The target was the addiction module toxin RelE from Fusobacterium necrophorum.

Its sequence: MIKIRYNKQSSKFFKQHQAVKNKFIANLKAFYLEENANVDIKRLQTPIELYRMRIGKYRVIYSIEKNTLILISVEKADTRRDIYKNFP

The starting minibinder: MFEEIQRKIEEIKAIEDPREAYERIKELFVMHYFQSEDVMADLRRKRRRSRSGRKRRKYERMFRWFRRMFREKKRQQDRLARRILRRLAEQ

Predicted starting complex, target first:
């Protein structure tokens, strides 16, 4: 059993995207309980323990503290940010 | 993006409560990661779709520049995160 703590942003997002929530939970079971390597989860290379799961064009950032998975952010990938304007 | 990230790094350095600073640095890592992943994926796509060698080399230069800047800001965030973690351990 995986205990999940949602925050305000992730709760609102999952209410509007129930299929993504269902896939997130299924992927957690597959990766952590069934040792299925086909799930796209990686540990971010930071001093703080952060993980990212990719679900299609969506991504979930979470941390794990003791036996609890803590949701930090759920977002759809957005490539329209044009920060190339600062390229010398 | 990198100017905003730098500003947020400086703001977090000024936070006296290490627990509050910890929450803020987590948020900054997430923002930095999402924006950088999106930008790098877009630059790789533009390079792949370019019909001229000149454009492909341009996008490769932009990608290398962006990755360098990303790594520089990440190093600053990592150092700040380590300092925050030490302060938390002292409590």
């Amino acid at each position: 059993m995986i205990k999940i703590r949602y925050n305000k942003q992730s709760s609102k997002f999952f209410k509007q995207h129930q299929a993504v929530k269902n896939k997130f939970i299924a992927n957690l079971k597959a990766f952590y309980l069934e040792e299925n390597a086909n799930v796209d989860i990686k540990r971010l290379q930071t001093p703080i323990e952060l993980y990212r799961m990719r679900i299609g064009k969506y991504r979930v950032i979470y941390s794990i503290e003791k036996n609890t998975l803590i949701l930090i952010s759920v977002e759809k990938a957005d490539t329209r940010r044009d920060i190339y304007k600062n390229f010398p | 993006m990198f100017e905003e990230i730098q500003r947020k790094i400086e703001e977090i350095k000024a936070i006296e409560d290490p627990r509050e600073a910890y929450e803020r640095i987590k948020e900054l890592f997430v923002m930095h990661y999402f924006q950088s992943e999106d930008v790098m994926a877009d630059l790789r796509r533009k390079r792949r779709r370019s019909r001229s060698g000149r454009k492909r080399r341009k996008y490769e230069r932009m990608f290398r520049w962006f990755r360098r800047m990303f790594r520089e800001k990440k190093r600053q965030q990592d150092r700040l995160a380590r300092r925050i973690l030490r302060r938390l351990a002292e409590q």

Every structure here was computed, and every verdict on binding is a prediction from a modelled interface, not a measurement.

The first round made the edit L43F, in the binder's second helix, and predicted binding improved greatly. Leu43 had rested against the target's Tyr84, yet the larger phenylalanine only grazed it. Meanwhile, the binder's Lys46 and Phe66 gained contact with Tyr84, and its Glu37 lost salt bridges to the target's Arg52 and Arg59. The ring may have helped its neighbours settle around the tyrosine, but its own contact hardly explains so large a gain. This variant became the working design.

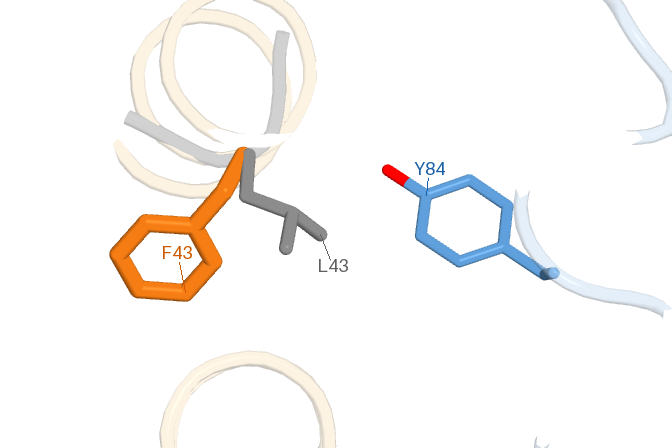
L43F beside the target's Tyr84, with the old side chain in gray, the new one in orange and the target in blue. Throughout, dashed lines are the polar contacts of just the one model drawn; the text follows the consensus of the predictions, so the two can differ.

Next came F34W, on the same helix, with predicted binding essentially unchanged. Phe34 had lain against the target's Arg59, Ile61 and Glu75. Tryptophan kept those partners, reached Lys76 and Ala77, and hydrogen-bonded to Ser73, as its ring NH allows. The wider reach brought no clear benefit, so phenylalanine stayed.

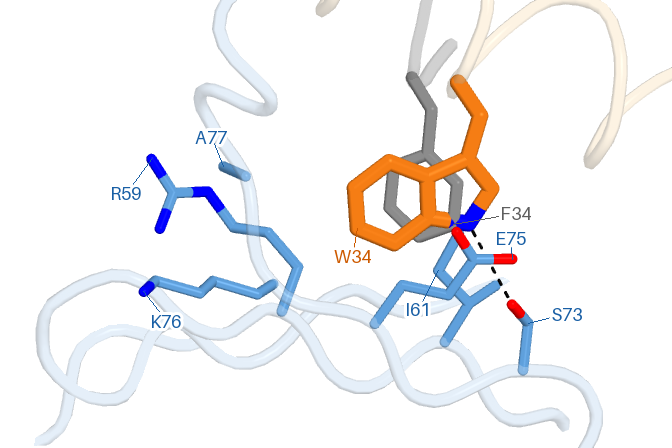
F34W among the target's Arg59, Ile61, Ser73, Glu75, Lys76 and Ala77.

With V30A, one turn earlier, the design ranked higher. Valine had touched the target's Ile61 and Ile72, whereas alanine touched only Ile61. However, the binder's Lys26 gained a hydrogen bond to the target's Ser63, its Arg45 gained one to the backbone of the target's Thr79, and its Glu37 again paired with the target's Arg59. A small, helix-friendly residue plausibly let the whole helix seat better. The working design now carried L43F and V30A.

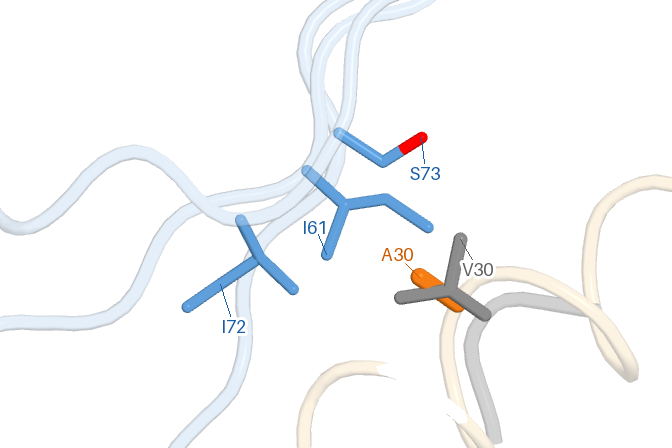
V30A facing the target's Ile61, Ile72 and Ser73.

The edit F34N came out far behind in the prediction. The binder's ring had covered the target's Arg59, Ile61, Ser73 and Glu75, and with asparagine the binder could not be placed reliably. A short, polar amide is probably a poor substitute for a hydrophobic group lying over an isoleucine and the carbon stems of charged side chains. The edit was dropped.

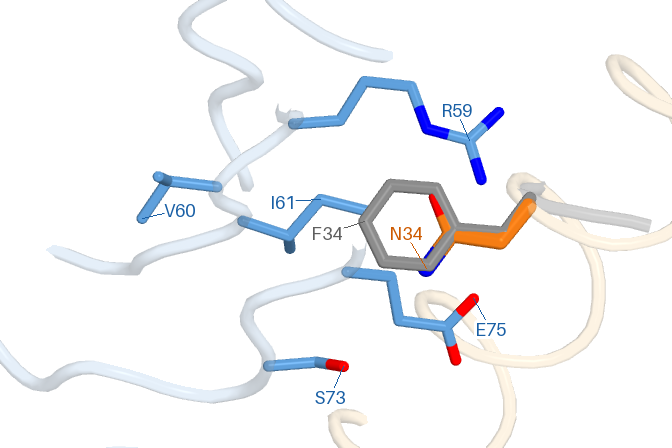
F34N laid onto the earlier design's pose, near the target's Arg59, Ile61, Ser73 and Glu75.

In the following round, A30D sharply reduced predicted binding. Alanine had sat against the target's Ile61, and the variant gave no trustworthy arrangement from which to read new contacts. A likely reason is the cost of stripping water from a carboxylate to press it against a hydrophobic surface. Ala30 was retained.

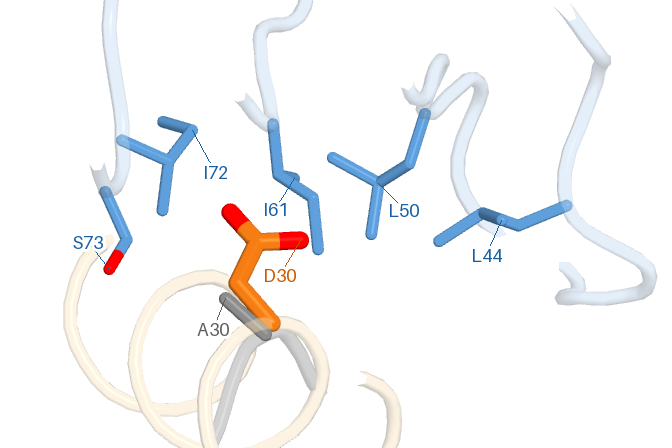
A30D laid onto the earlier design's pose, near the target's Leu44, Leu50, Ile61 and Ile72.

Next door, F29Y left the ranking about level. Both rings lay against the target's Thr46 and Leu50, so the added hydroxyl was accommodated without finding a target partner of its own. Elsewhere, the binder's Tyr33 lost touch with the target's Ile61, at no evident cost. The working design kept Phe29.

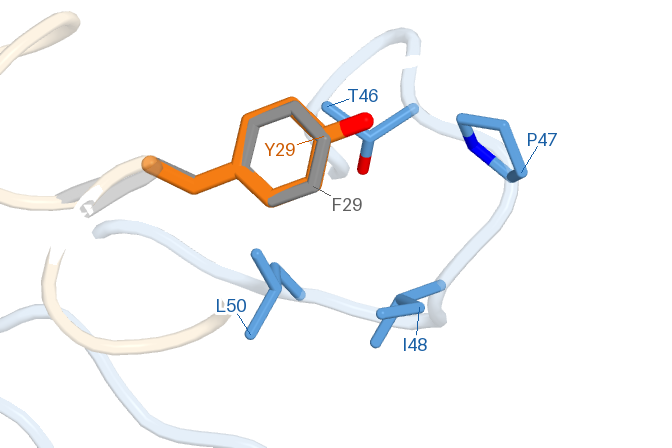
F29Y alongside the target's Thr46, Pro47, Ile48 and Leu50.

On the binder's third helix, M62L made no real difference to predicted binding. Leucine met the target's Tyr84 and Phe87 just as methionine had. That aromatic patch seemed to accept a flexible or a branched hydrophobic side chain of similar size. The edit was not carried forward.

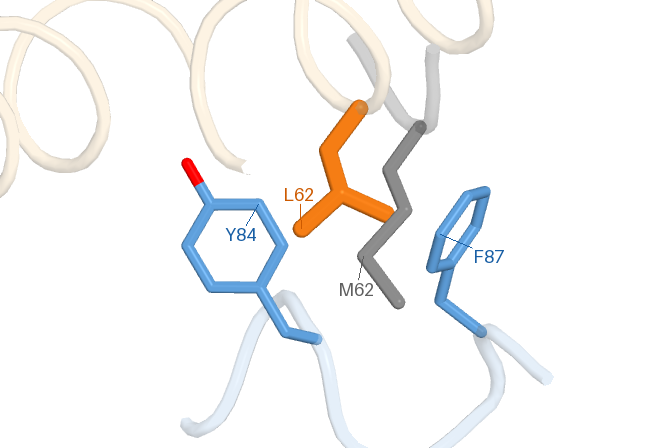
M62L with the target's Tyr84 and Phe87.

Back on the second helix, D38S came out roughly even in the prediction. Aspartate had formed salt bridges with the target's Arg59 and Arg81, while serine hydrogen-bonded to the backbone of its Thr79. The new bond may have compensated, or the charge pairs may have been worth little, as is common near water. Asp38 remained.

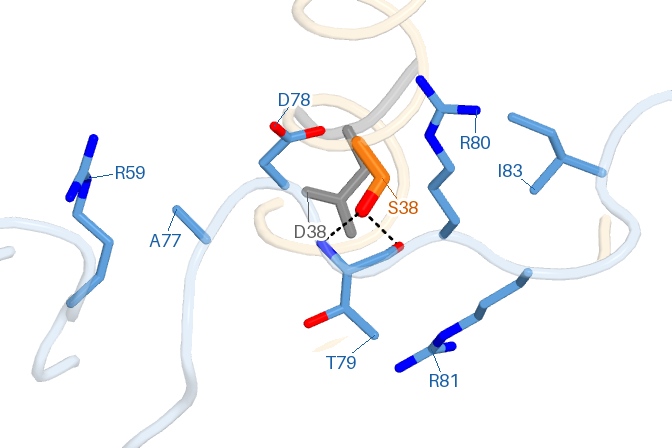
D38S near the target's Arg59, Asp78, Thr79 and Arg81.

The edit L85V, late in the third helix, ranked about the same as the working design. Leucine had leaned on Pro47 and Ile48 in a target loop, and the shorter valine merely brushed Ile48. Close packing from this position was apparently dispensable, though with nothing gained the leucine stayed.

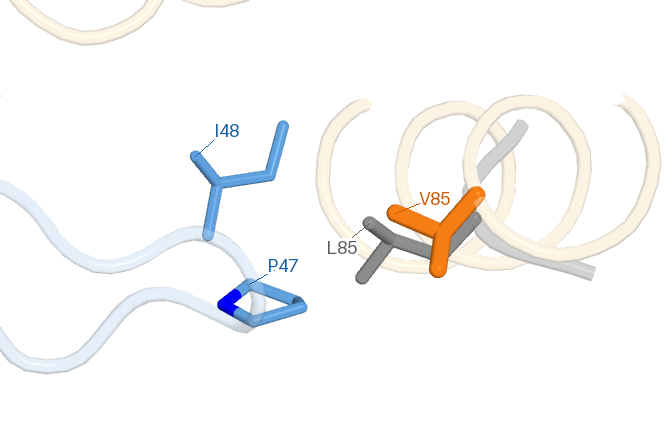
L85V opposite the target's Pro47 and Ile48.

After E37N, in the second helix, predicted binding was practically unchanged. Glutamate had paired with the target's Arg52, Arg54 and Arg59, a natural match for an acid. The shorter, neutral asparagine made no lasting contact, and the binder's Asp38 also lost its bridge to Arg59. These salt bridges seemingly contributed less than their appearance suggested. The edit was set aside.

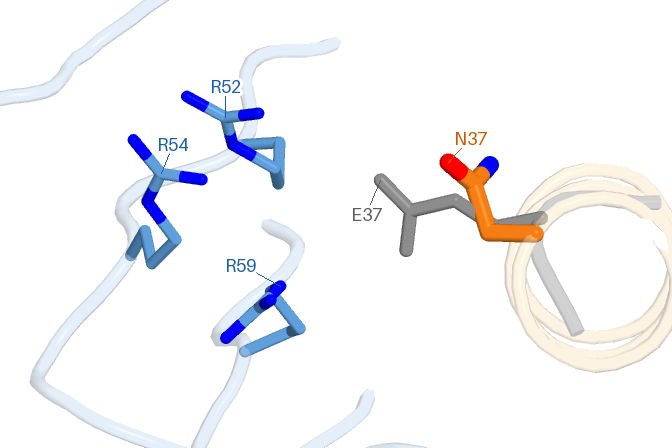
E37N facing the target's Arg52, Arg54 and Arg59.

Then came A30F, and the modelled interface deteriorated badly. Where alanine had touched only the target's Ile61, phenylalanine also reached Ser73 and Glu75. But the binder's Arg19 lost its salt bridge to the target's Glu65, its Lys26 lost the hydrogen bond to Ser63, and its Tyr33 came off Ile61. The bulky ring probably wedged the helix out of position, gaining contacts at its neighbours' expense. Alanine stayed.

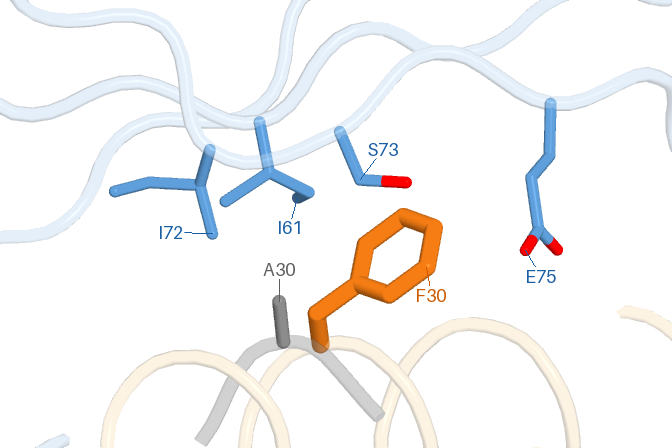
A30F with the target's Ile61, Ile72, Ser73 and Glu75.

With Y59I, in the third helix, the design ranked neither clearly higher nor lower. Tyrosine had touched the target's Tyr84, whereas isoleucine found no consistent partner. The binder's Asp42 gained a hydrogen bond to Tyr84, which may have offset the loss. The working design went on with Tyr59.

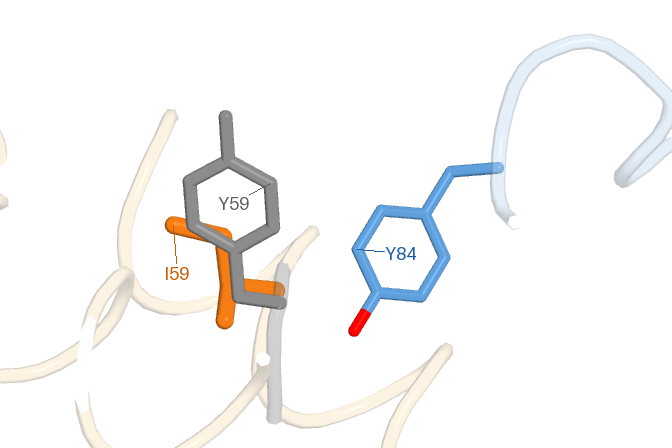
Y59I and the target's Tyr84.

The next round made D42E, in the second helix, and the variant ranked far lower. Aspartate had nestled against the target's Ile83, close to the like charge of its Asp82. With glutamate, no dependable complex emerged. The extra methylene might have crowded this loop or brought the negative charges closer, though there were no new contacts to confirm either idea. Asp42 was kept.

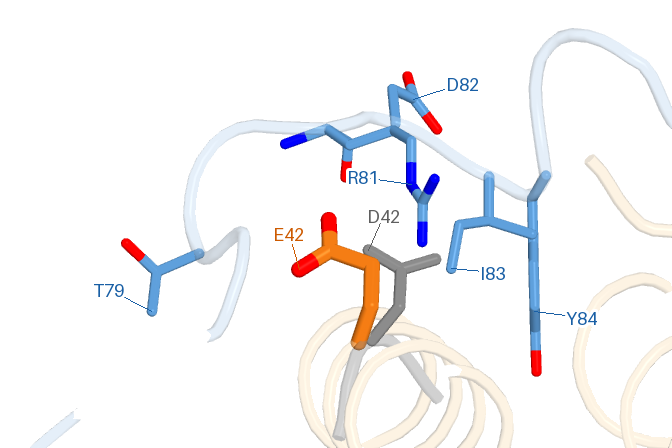
D42E laid onto the earlier design's pose, near the target's Arg81, Asp82, Ile83 and Tyr84.

Predicted binding held about steady with F34L. Leucine preserved the ring's contacts with the target's Arg59, Ile61 and Glu75, though not Ser73, and the binder's Asp38 gained contact with the target's Ala77 and Asp78. Taken with tryptophan and asparagine, this suggested that position 34 needed hydrophobic bulk, aromatic or otherwise. The working design kept Phe34.

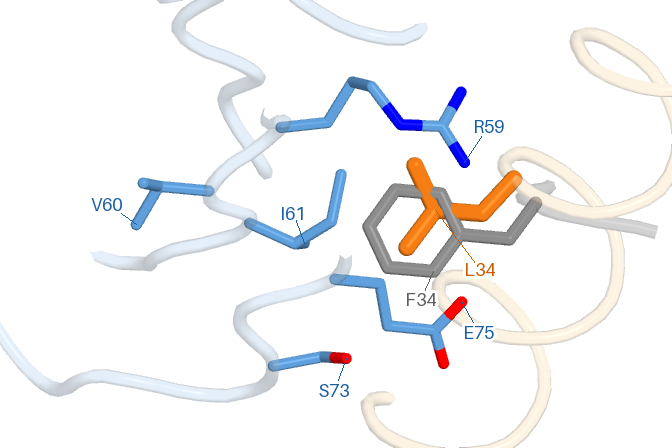
F34L among the target's Arg59, Ile61, Ser73 and Glu75.

In the third helix, F66Y came out about level in the prediction. Phenylalanine had sat among the target's Ile83, Tyr84 and Phe87, while tyrosine held no stable contact, perhaps because its hydroxyl suited that greasy patch less well. The binder's Met1 picked up contact with Ile83, which might have compensated. The edit was not adopted.

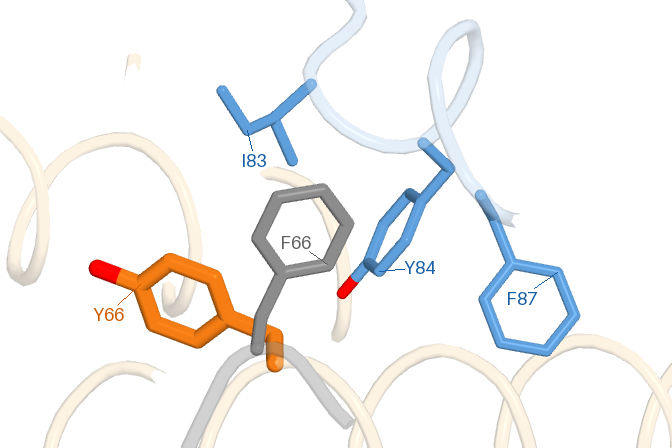
F66Y near the target's Ile83, Tyr84 and Phe87.

At the same position, F66H left predicted binding much as it was. The smaller, more polar histidine kept the target's Tyr84 but let go of Ile83 and Phe87. Together, these rounds implied that the phenylalanine's broad contact was not essential while the surrounding binder residues remained. Phe66 stayed in place.

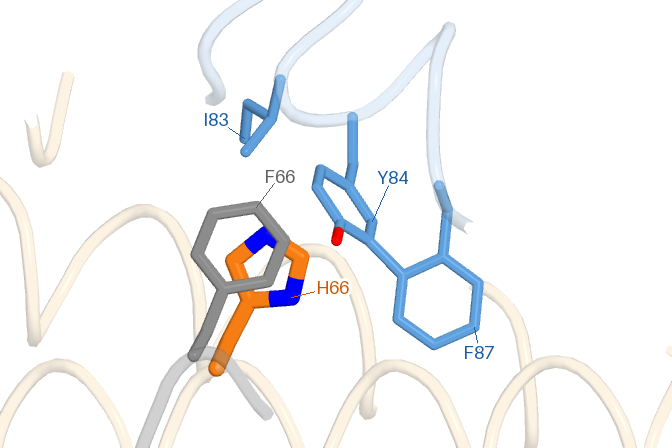
F66H near the target's Ile83, Tyr84 and Phe87.

The edit D38K reversed a charge on the second helix, and the ranking hardly moved. In place of aspartate's bridges to the target's Arg59 and Arg81, lysine paired with the target's Glu75 and lay against its Thr79. With both charges and a polar backbone within reach, this surface apparently offered aspartate, serine and lysine each a partner. The working design was left alone.

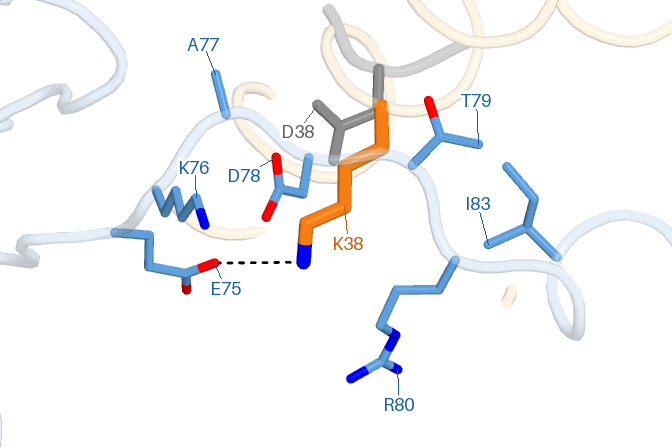
D38K near the target's Glu75, Ala77, Asp78 and Thr79.

With L85F, in the third helix, predicted binding was greatly reduced. Leucine had fitted against the target's Pro47 and Ile48, and the variant could not be positioned with any certainty. Since the smaller valine had been tolerated, the likeliest inference is that a large, rigid ring had too little room beside this loop. The edit was discarded.

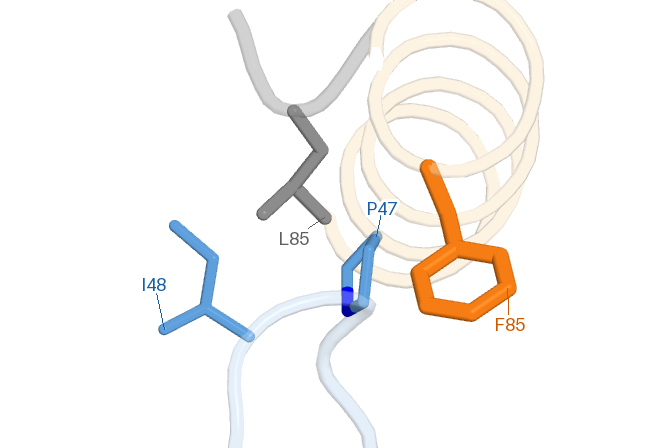
L85F laid onto the earlier design's pose, beside the target's Pro47 and Ile48.

The best design overall therefore carried L43F and V30A. It ranked far higher than the start, and its interface was predicted with confidence.

Its sequence: MFEEIQRKIEEIKAIEDPREAYERIKELFAMHYFQSEDVMADFRRKRRRSRSGRKRRKYERMFRWFRRMFREKKRQQDRLARRILRRLAEQ

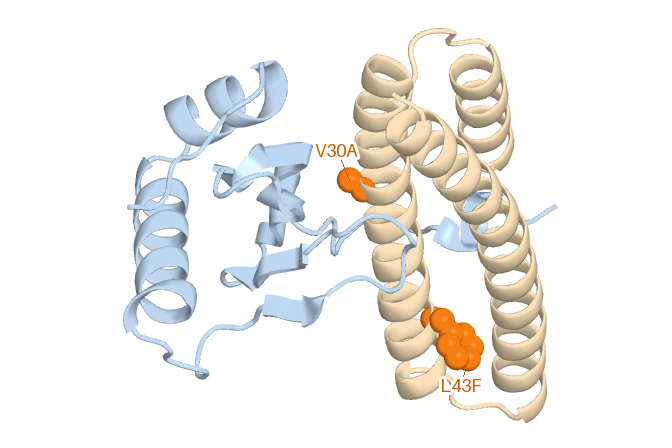
The whole final complex, with the target in pale blue, the binder in pale orange and the binder's Ala30 and Phe43 as orange spheres.

So what did this target want from a binder? The predictions favored a helix lying closely across the target's strands around Ile61. There, binder position 30 did best small and nonpolar, with alanine ahead of valine, and position 34 needed a sizeable hydrophobic side chain, whether phenylalanine, leucine or tryptophan. Near the target's Tyr84, they strongly favored phenylalanine over leucine at binder position 43. The binder's Tyr59, Met62 and Phe66 also lined that patch, and its Phe29 lay by the target's Thr46 and Leu50, but each tolerated the replacements tried singly.

The predictions were largely indifferent to the salt bridges from binder positions 37 and 38, and extra contacts alone were no promise of a better rank. What they disfavored in the binder was an acid or a bulky ring at position 30, a small polar residue at 34, lengthening aspartate to glutamate at 42, and phenylalanine at 85, where leucine or valine sufficed.